A nanobody against a cupin domain-containing protein from Methylobacterium

The starting design was a nanobody of 121 residues, modelled with all three CDR loops against a largely helical surface of a cupin domain-containing protein from Methylobacterium. The structures, like the effect of each mutation, were inferred by computation rather than measured. Residues are numbered sequentially along each chain, not by an antibody scheme.

Target sequence: MRPKPILQLTGESPGPRQADDWRDAVAPFWDFTIRREDLSDFRGQSRVRHLGTAIVCSARASGLRFMRARALTARMGVDHIVAHMRVSGQSRVAIGGRERDCAPGDICLFDLSQPLSAASTDYEAITVVLPRPLFGSRQSGLDALHGSVIRGATPFGRMLNDHLRSLSAHATGFSEPEAAAAAEATAALLGAATLGL

Starting design: QVQLVESGGGLVQAGGSLRLSCAASGFNIVTNLMHWYRQAPGKEREWVAAINSLFRSTHYADSVKGRFTISRDNAKNTVYLQMNSLKPEDTAVYYCNVPLRRGYSPERDYWGQGTQVTVSA

Predicted starting complex, target first:
């Protein structure tokens, strides 16, 4: 059985309805605030697919401020590693008083068992969500990755960008064994990229 | 409009089984954490189980582990609770629940009307 999108926003007009649909789409990851004056033009679209035990998501949305509070982390009860690559737009991520910028091409890493907050411009992103067992022997130390950034301008970062774009473009065509292999390969590449962080 | 409709309750002898359903509308169960709660007469509502369809994870209260299984059918936007090896102390009204945020309002819990489960000795 081939993977298919779990959630796709298809609202006809920007605005409050798309903002509610976006809240539902991103609910496992964060909540967000939006000023009333920004609501009339809000856009948010995403597609989410399983890739074996992993998840791949592509998204395009209006800029916003978002957070994963401790209450949300406790309620969801998951510890997956998220790799969030900016295709366009910029974000600033705050974790424990430290801030890091994530520009187009960069990949920001999150641990879903830990809180964060961020502000983003209008953006397009590709995100992969990986259960910890996919990292094999590198599972130790994953907690320390929260808030780390893999810079897209390095040779390995460019390779990761190409990999994630290809994954997003082709995932719906993978067989179940191919999807599982792609998820394992993605975890291996991300694990390797984090050795020098 | 958010709506949750439970069904499948009834009278069953101890040791028996029942399957509860919760049909959801107005939101997608895949990306929202779905819960079952129950409330026995004269007691406070207690949490029973939860499912996160996106992460494919399930969680259970200690009192029901090994006997109850939460599951879903994403195409029907429906969550299930399979209850096996039922005991008289499982007698309660069972509720489906989802916490959601809408508009500018804070997150709130949405509840179904509940379905009665009665387990006779």
């Amino acid at each position: 059985m081939r993977p298919k999108p779990i959630l796709q926003l298809t609202g006809e007009s920007p605005g409050p309805r798309q903002a509610d649909d976006w809240r539902d789409a991103v609910a496992p990851f964060w909540d967000f605030t939006i000023r009333r004056e920004d609501l009339s033009d809000f856009r948010g679209q995403s597609r989410v697919r399983h890739l074996g035990t992993a998840i791949v998501c592509s998204a395009r949305a209006s800029g916003l401020r978002f957070m994963r509070a401790r209450a949300l982390t406790a309620r969801m009860g998951v510890d997956h590693i998220v790799a969030h690559m900016r295709v366009s737009g910029q974000s600033r991520v705050a974790i424990g008083g430290r801030e890091r910028d994530c520009a187009p091409g960069d990949i920001c890493l999150f641990d879903l068992s830990q809180p964060l907050s961020a502000a983003s411009t209008d953006y397009e992103a590709i995100t992969v969500v990986l259960p910890r067992p996919l990292f094999g022997s590198r599972q130790s130390g994953l907690d320390a990755l929260h808030g780390s950034v893999i810079r897209g301008a390095t040779p390995f970062g460019r390779m990761l960008n190409d990999h994630l774009r290809s994954l997003s473009a082709h995932a719906t065509g993978f067989s179940e064994p191919e999807a599982a292999a792609a998820a394992e390969a993605t975890a291996a590449l991300l694990g390797a990229a984090t050795l020098g962080l | 409009q958010v709506q949750l409709v439970e069904s499948g309750g009834g009278l069953v002898q101890a040791g028996g089984s029942l399957r509860l359903s919760c049909a959801a509308s107005g939101f997608n169960i895949v990306t929202n954490l779905m819960h079952w709660y129950r409330q026995a007469p004269g007691k406070e509502r207690e949490w029973v189980a939860a499912i996160n369809s996106l992460f494919r994870s399930t969680h259970y209260a200690d009192s029901v582990k090994g006997r109850f299984t939460i599951s879903r059918d994403n195409a029907k936007n429906t969550v299930y609770l399979q209850m096996n090896s039922l005991k008289p102390e499982d007698t309660a009204v069972y509720y489906c629940n989802v916490p959601l945020r809408r508009g500018y309002s804070p997150e709130r819990d949405y509840w179904g009307q509940g379905t009665q489960v009665t387990v006779s000795a």

In CDR1, V30 lay against target I6, and T31 hydrogen-bonded to the backbone of target D24. In CDR2, L54 and F55 sat among nonpolar target residues, with R56 beside target H50. CDR3 met a charged surface: R101, R102 and E107 formed salt bridges with target D31, D24 and R75 respectively, and the backbone of G103 hydrogen-bonded to target D20 and R23. Each step mutated the running best, initially this design, and was compared with it.

The first step was F55W/R56W in CDR2. F55 had occupied a pocket lined by target P28, F29, I55, M76, V78, H80 and L112, while R56 had hydrogen-bonded to target H50 and the backbone of target G52. Once the pair was introduced, the binder was predicted to become far weaker. The model could no longer place it reliably. Tryptophan may have overfilled the pocket, and it could not reproduce arginine's hydrogen bonding, but the two effects were not separable.

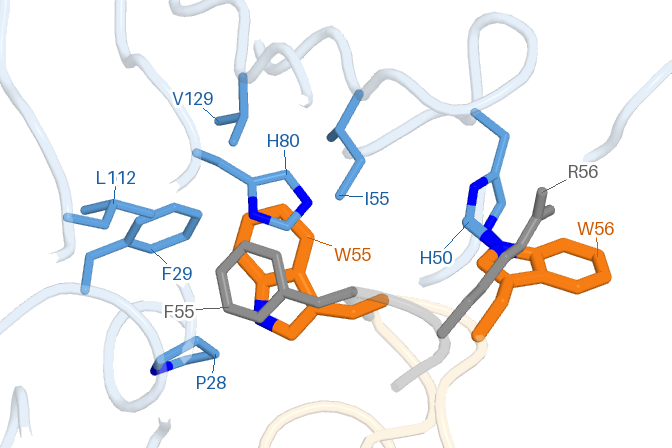
F55W/R56W near target P28, F29, H50, I55, H80 and L112, with old side chains in gray, new ones in orange and target residues in blue. Only one of the repeated predictions is pictured each time, with dashes for its possible hydrogen bonds; the text follows the consensus of the predictions, so the two can differ.

F55V/G103Q changed the same pocket residue together with the CDR3 glycine that bonded to target D20 and R23. In comparison to the running best, this binder showed a large loss of predicted affinity. No dependable binding mode emerged. Valine would probably leave much of the pocket empty, and glutamine might strain a turn suited to glycine.

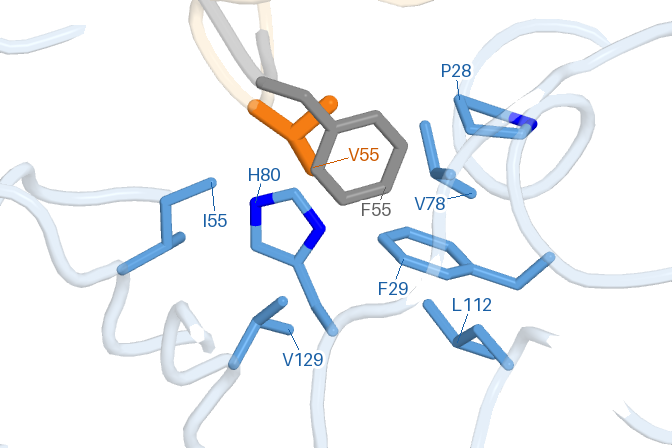
F55V among target P28, F29, I55, V78, H80 and L112.

The binder was next changed by T31S/R56S. T31 had rested on target P28 while bonding to the D24 backbone, and R56 had engaged target H50 and G52. What followed for predicted binding was impairment. S31 kept the hydrogen bond and lay against target A25 and P28, but S56 only grazed H50, and binder F55 lost touch with target M76. Serine's short reach at position 56 was the likelier cause, though it was not tested alone.

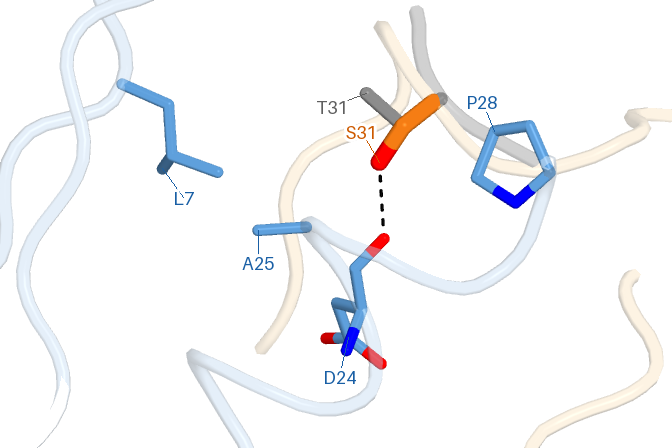
T31S beside target L7, D24, A25 and P28.

L100H/R101N altered adjacent CDR3 residues. L100 had only brushed target D24, whereas R101 had paired with target D31 and lain against the like-charged target R23. Set against the target, this variant gave a large loss in computed affinity. Its placement became uncertain. Removing the salt bridge may have outweighed any relief of repulsion, or histidine may have disturbed the loop.

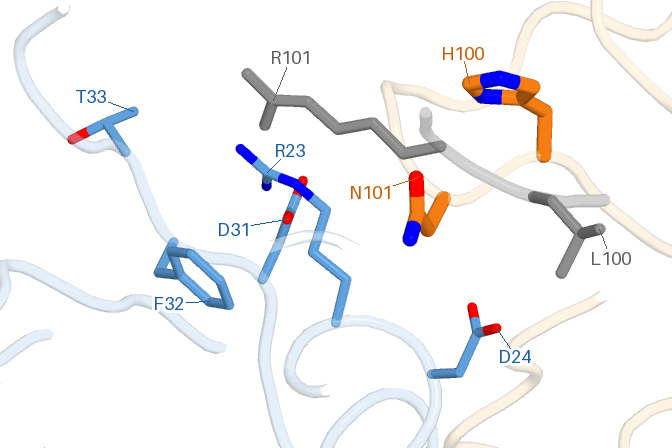
L100H/R101N, laid onto the earlier design's pose, near target R23, D24, D31, F32 and T33.

N28T replaced a CDR1 asparagine that had made marginal contact with target L7. The variant's predicted affinity rose above that of the running best. T28 now packed against target D24, and binder N52 gained contact with target M76. Threonine, compact and branched close to the backbone, may have settled the loop against the helix carrying D24. The mutation was carried forward.

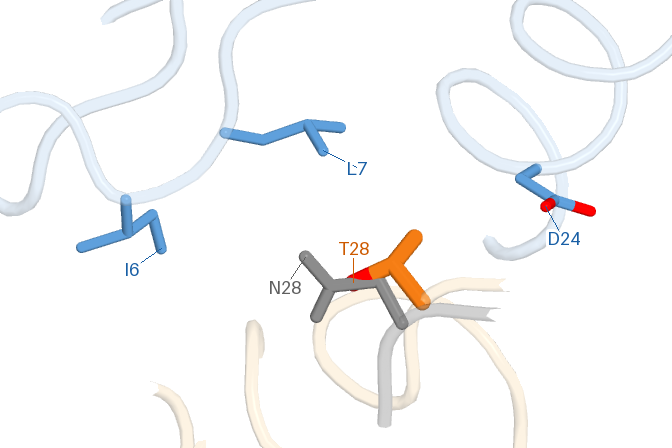
N28T near target I6, L7 and D24.

L100R changed only the leucine at the edge of target D24. With it in place, the binder was predicted to become far weaker. The model found no convincing arrangement for the complex, although a nearby aspartate might have seemed a natural partner for arginine. The long, charged side chain perhaps disrupted a loop already carrying R101 and R102.

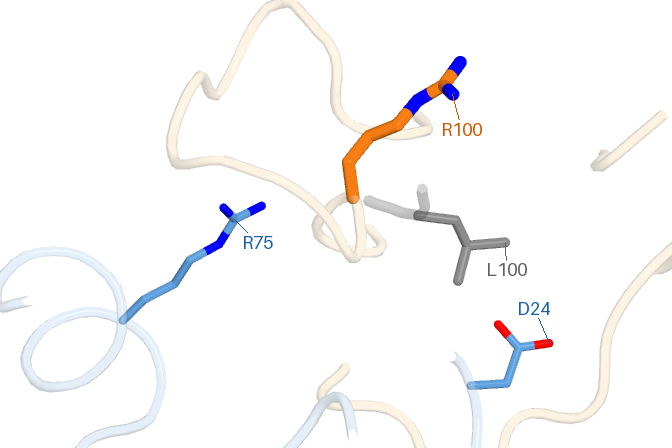
L100R near target D24 and R75.

F27M replaced a CDR1 phenylalanine that had scarcely reached target D24. Relative to the running best, the mutant showed a large loss of expected affinity. It could not be positioned with confidence. So slight a contact did not explain the result, but an aromatic ring here often supports the fold of CDR1, and flexible methionine may have failed to do so.

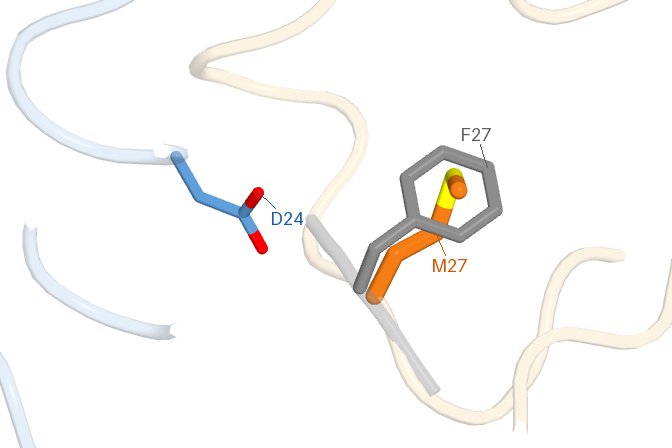
F27M, laid onto the earlier design's pose, near target D24.

The binder was then changed by N32S/L100R. N32 in CDR1 had lightly touched target D24 and A27, and L100 had skimmed D24. The predicted consequence was severe impairment. Again the binding mode was unresolved. Since L100R had done the same alone, the step showed only that serine at position 32 did not rescue it.

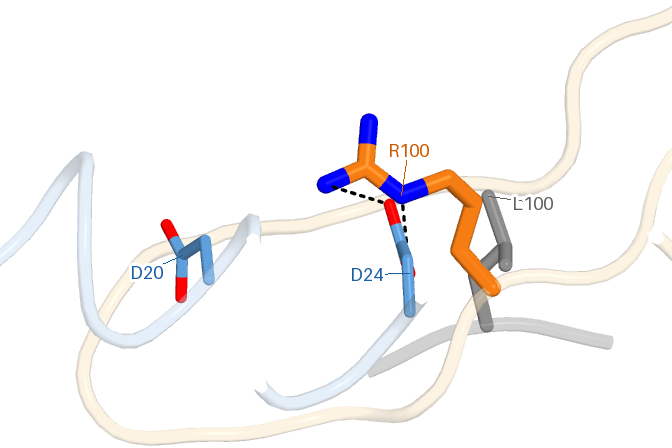
L100R near target D20 and D24.

N32H/Y104D changed the same asparagine along with a CDR3 tyrosine that had lain on target R36 and L39. Assessed against the target, the variant gave a gain in predicted affinity. H32 packed on target D24, and D104 formed a salt bridge with target R36. The imidazole ring offered a broader surface than the amide, and the carboxylate complemented the arginine, so either could have helped. Both mutations joined the running best.

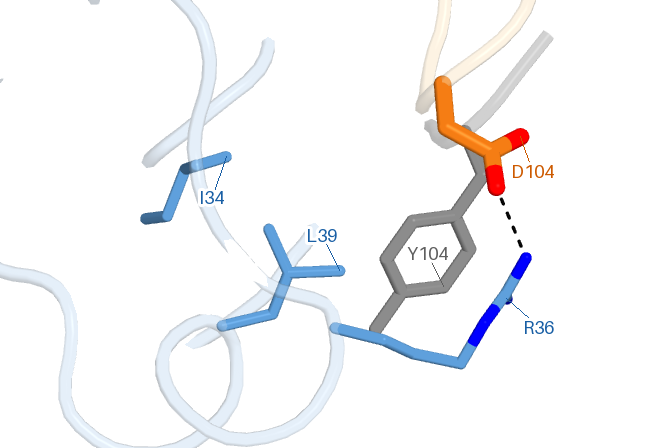
Y104D near target I34, R36 and L39.

F27L/N52V altered two peripheral contacts, F27 with target D24 and N52, in CDR2, with target M76. The variant's computed affinity sank below that of the running best. Both new residues touched the same partners just as lightly, while binder L54 gained contact with target I6 and binder F55 lost M76. Given the result with F27M, losing the ring at position 27 was a plausible cause, although valine could have contributed.

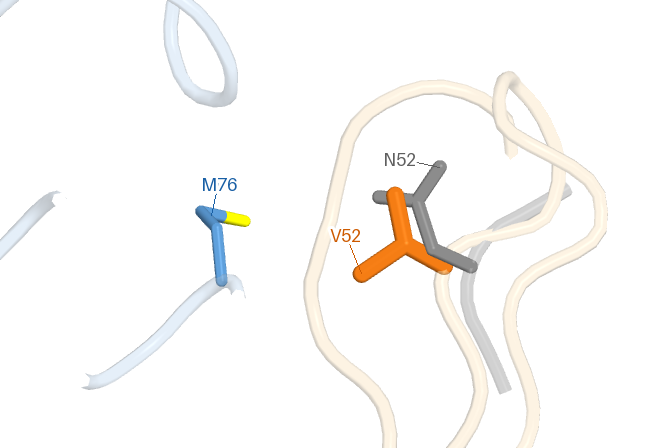
N52V beside target M76.

N52L changed only the asparagine bordering target M76. Once it was introduced, the binder was predicted to be neither tighter nor weaker, and the running best stood. L52 grazed target M76 and V78, and L54 and F55 shifted their contacts as in the preceding step. Those shifts were therefore unlikely to explain that step's loss, and extra nonpolar surface here seemed to add little.

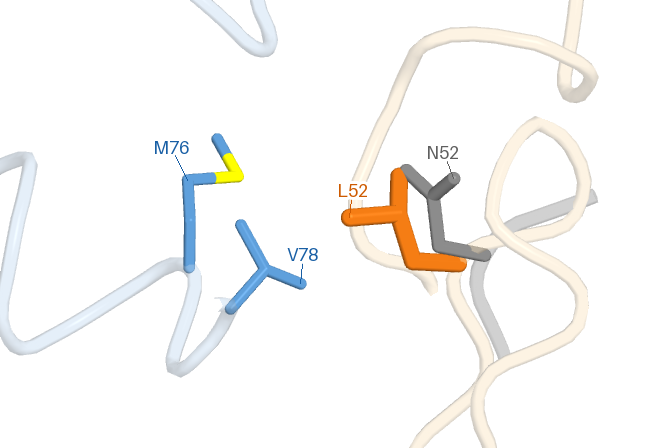
N52L beside target M76 and V78.

H32N restored the original residue in place of the histidine packed on target D24. In comparison to the running best, this binder showed a loss of predicted affinity. N32 once more made only faint contact with target D24 and A27. Because D104 remained, the reversion isolated a benefit of histidine, probably its fuller packing against the helix. H32 was retained.

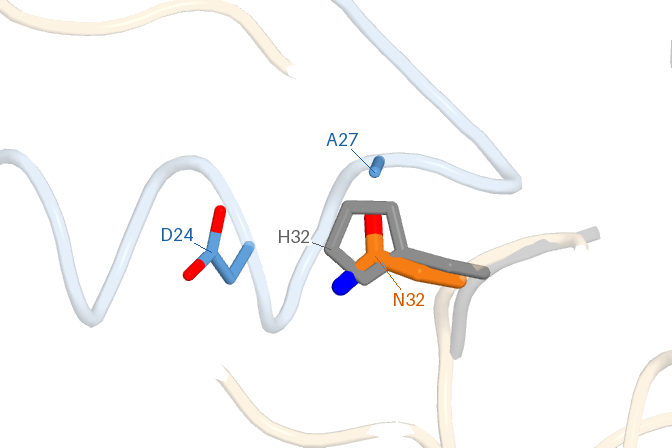
H32N beside target D24 and A27.

The binder was changed by T31V, at the threonine that bonded to the backbone of target D24 and rested on target A25 and P28. What followed in the prediction was severe impairment. No reliable complex was obtained. Valine has nearly the shape of threonine but a methyl in place of the hydroxyl, so the hydrogen bond, which serine had preserved, was probably what mattered.

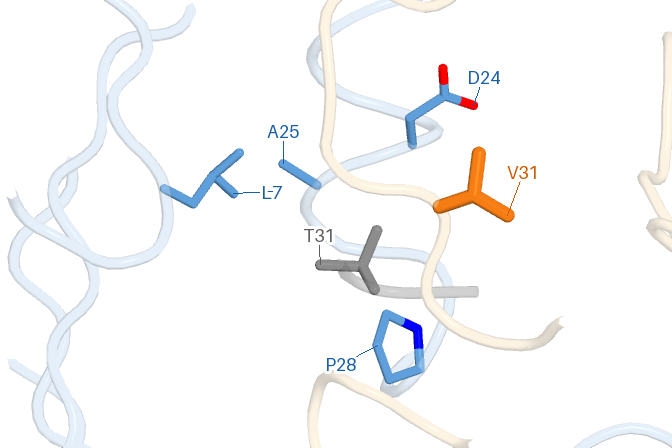
T31V, laid onto the earlier design's pose, near target L7, D24, A25 and P28.

T31W/G103Q replaced that threonine and the glycine bonded to target D20 and R23. Modelled against the target, the variant gave a large loss in affinity. W31 packed on target L7, D24, A25 and V48, while Q103 hydrogen-bonded to target R23 and the backbone of target I34 and lay on target L39. Yet the original bonds to the D24 backbone and to D20 were gone, and the new contacts apparently could not compensate. Neither mutation could be assigned the loss alone.

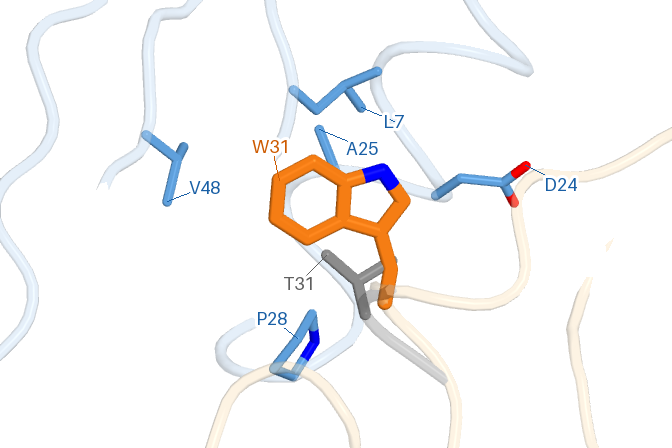
T31W among target L7, D24, A25, P28 and V48.

S57I/L100V changed a CDR2 and a CDR3 residue, neither of which held a steady contact with the target in the running best. The variant's predicted affinity climbed above that of the running best. I57 just reached target V78, V100 just reached target D24, and binder L54 lost contact with target P28. These small changes did not explain the gain, though the two beta-branched side chains may have stiffened their loops. Both were carried forward.

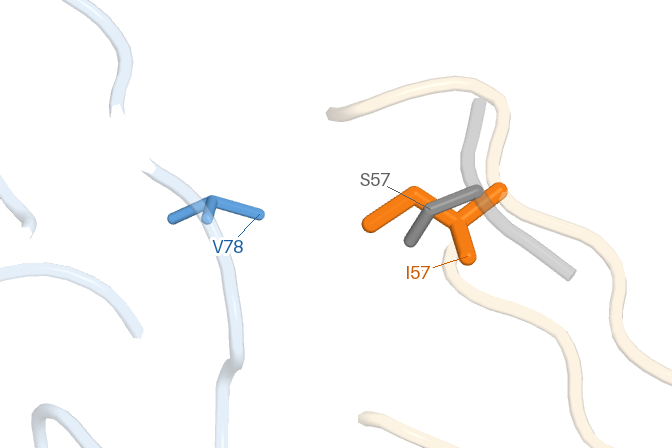
S57I beside target V78.

V30W/F55M replaced the valine resting on target I6 and the phenylalanine in the nonpolar pocket. With both introduced, the binder was predicted to become far weaker. Its position on the target shifted: W30 still met I6, but M55 retained only target H80, and binder T31 and H32 lost contact with target A25 and A27 respectively. Methionine may have anchored the pocket poorly, or tryptophan may have pushed the binder aside.

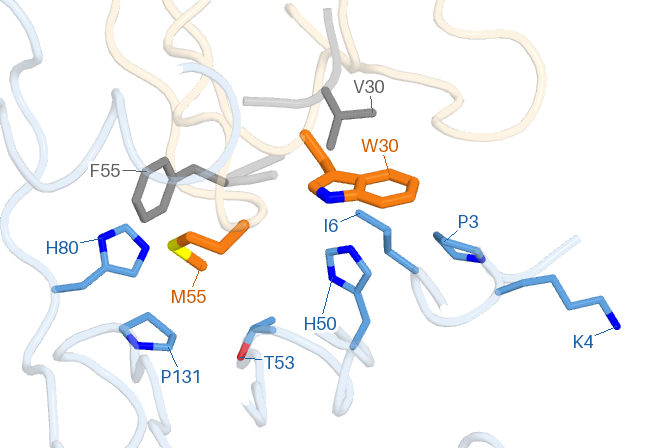
V30W/F55M near target P3, K4, I6, H50, T53, H80 and P131.

The best design overall was thus N28T/N32H/S57I/L100V/Y104D. It was predicted to bind far better than the start, with a confidently modelled interface.

Final design: QVQLVESGGGLVQAGGSLRLSCAASGFTIVTHLMHWYRQAPGKEREWVAAINSLFRITHYADSVKGRFTISRDNAKNTVYLQMNSLKPEDTAVYYCNVPVRRGDSPERDYWGQGTQVTVSA

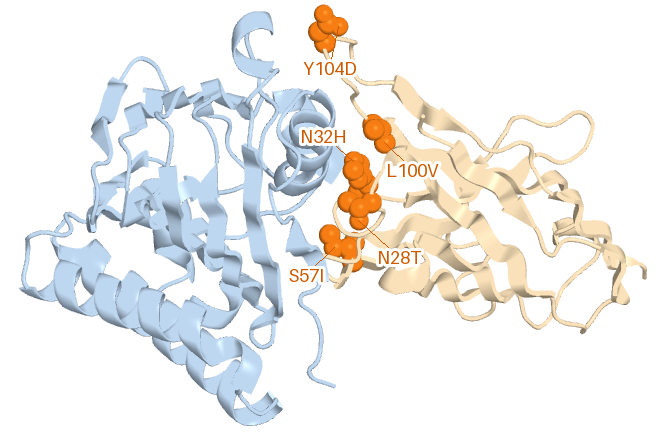
The whole final complex, with the target in pale blue, the binder in pale orange and side chains that differ from the start as orange spheres.

The predictions favored a binder that filled the target's nonpolar pocket with F55, flanked by L54 and by an R56 long enough to hydrogen-bond to target H50 and G52. Every variant replacing F55 or R56 fared worse, although each carried a second mutation. Along the target helix bearing D24, they favored a small hydroxyl-bearing side chain at binder position 31, with threonine at 28 and histidine at 32 for packing.

In CDR3, the favored design kept R101 against target R23, paired R102 with target D24 and E107 with target R75, and left G103 to bond through its backbone. I57 and V100 were favored as a pair. D104 had uncertain value of its own, as its salt bridge was not among the final contacts, and position 52 accepted leucine without gain. The predictions argued against arginine at 100, against giving up the ring of F27 despite its slight contact, and against trading established hydrogen bonds for bulk.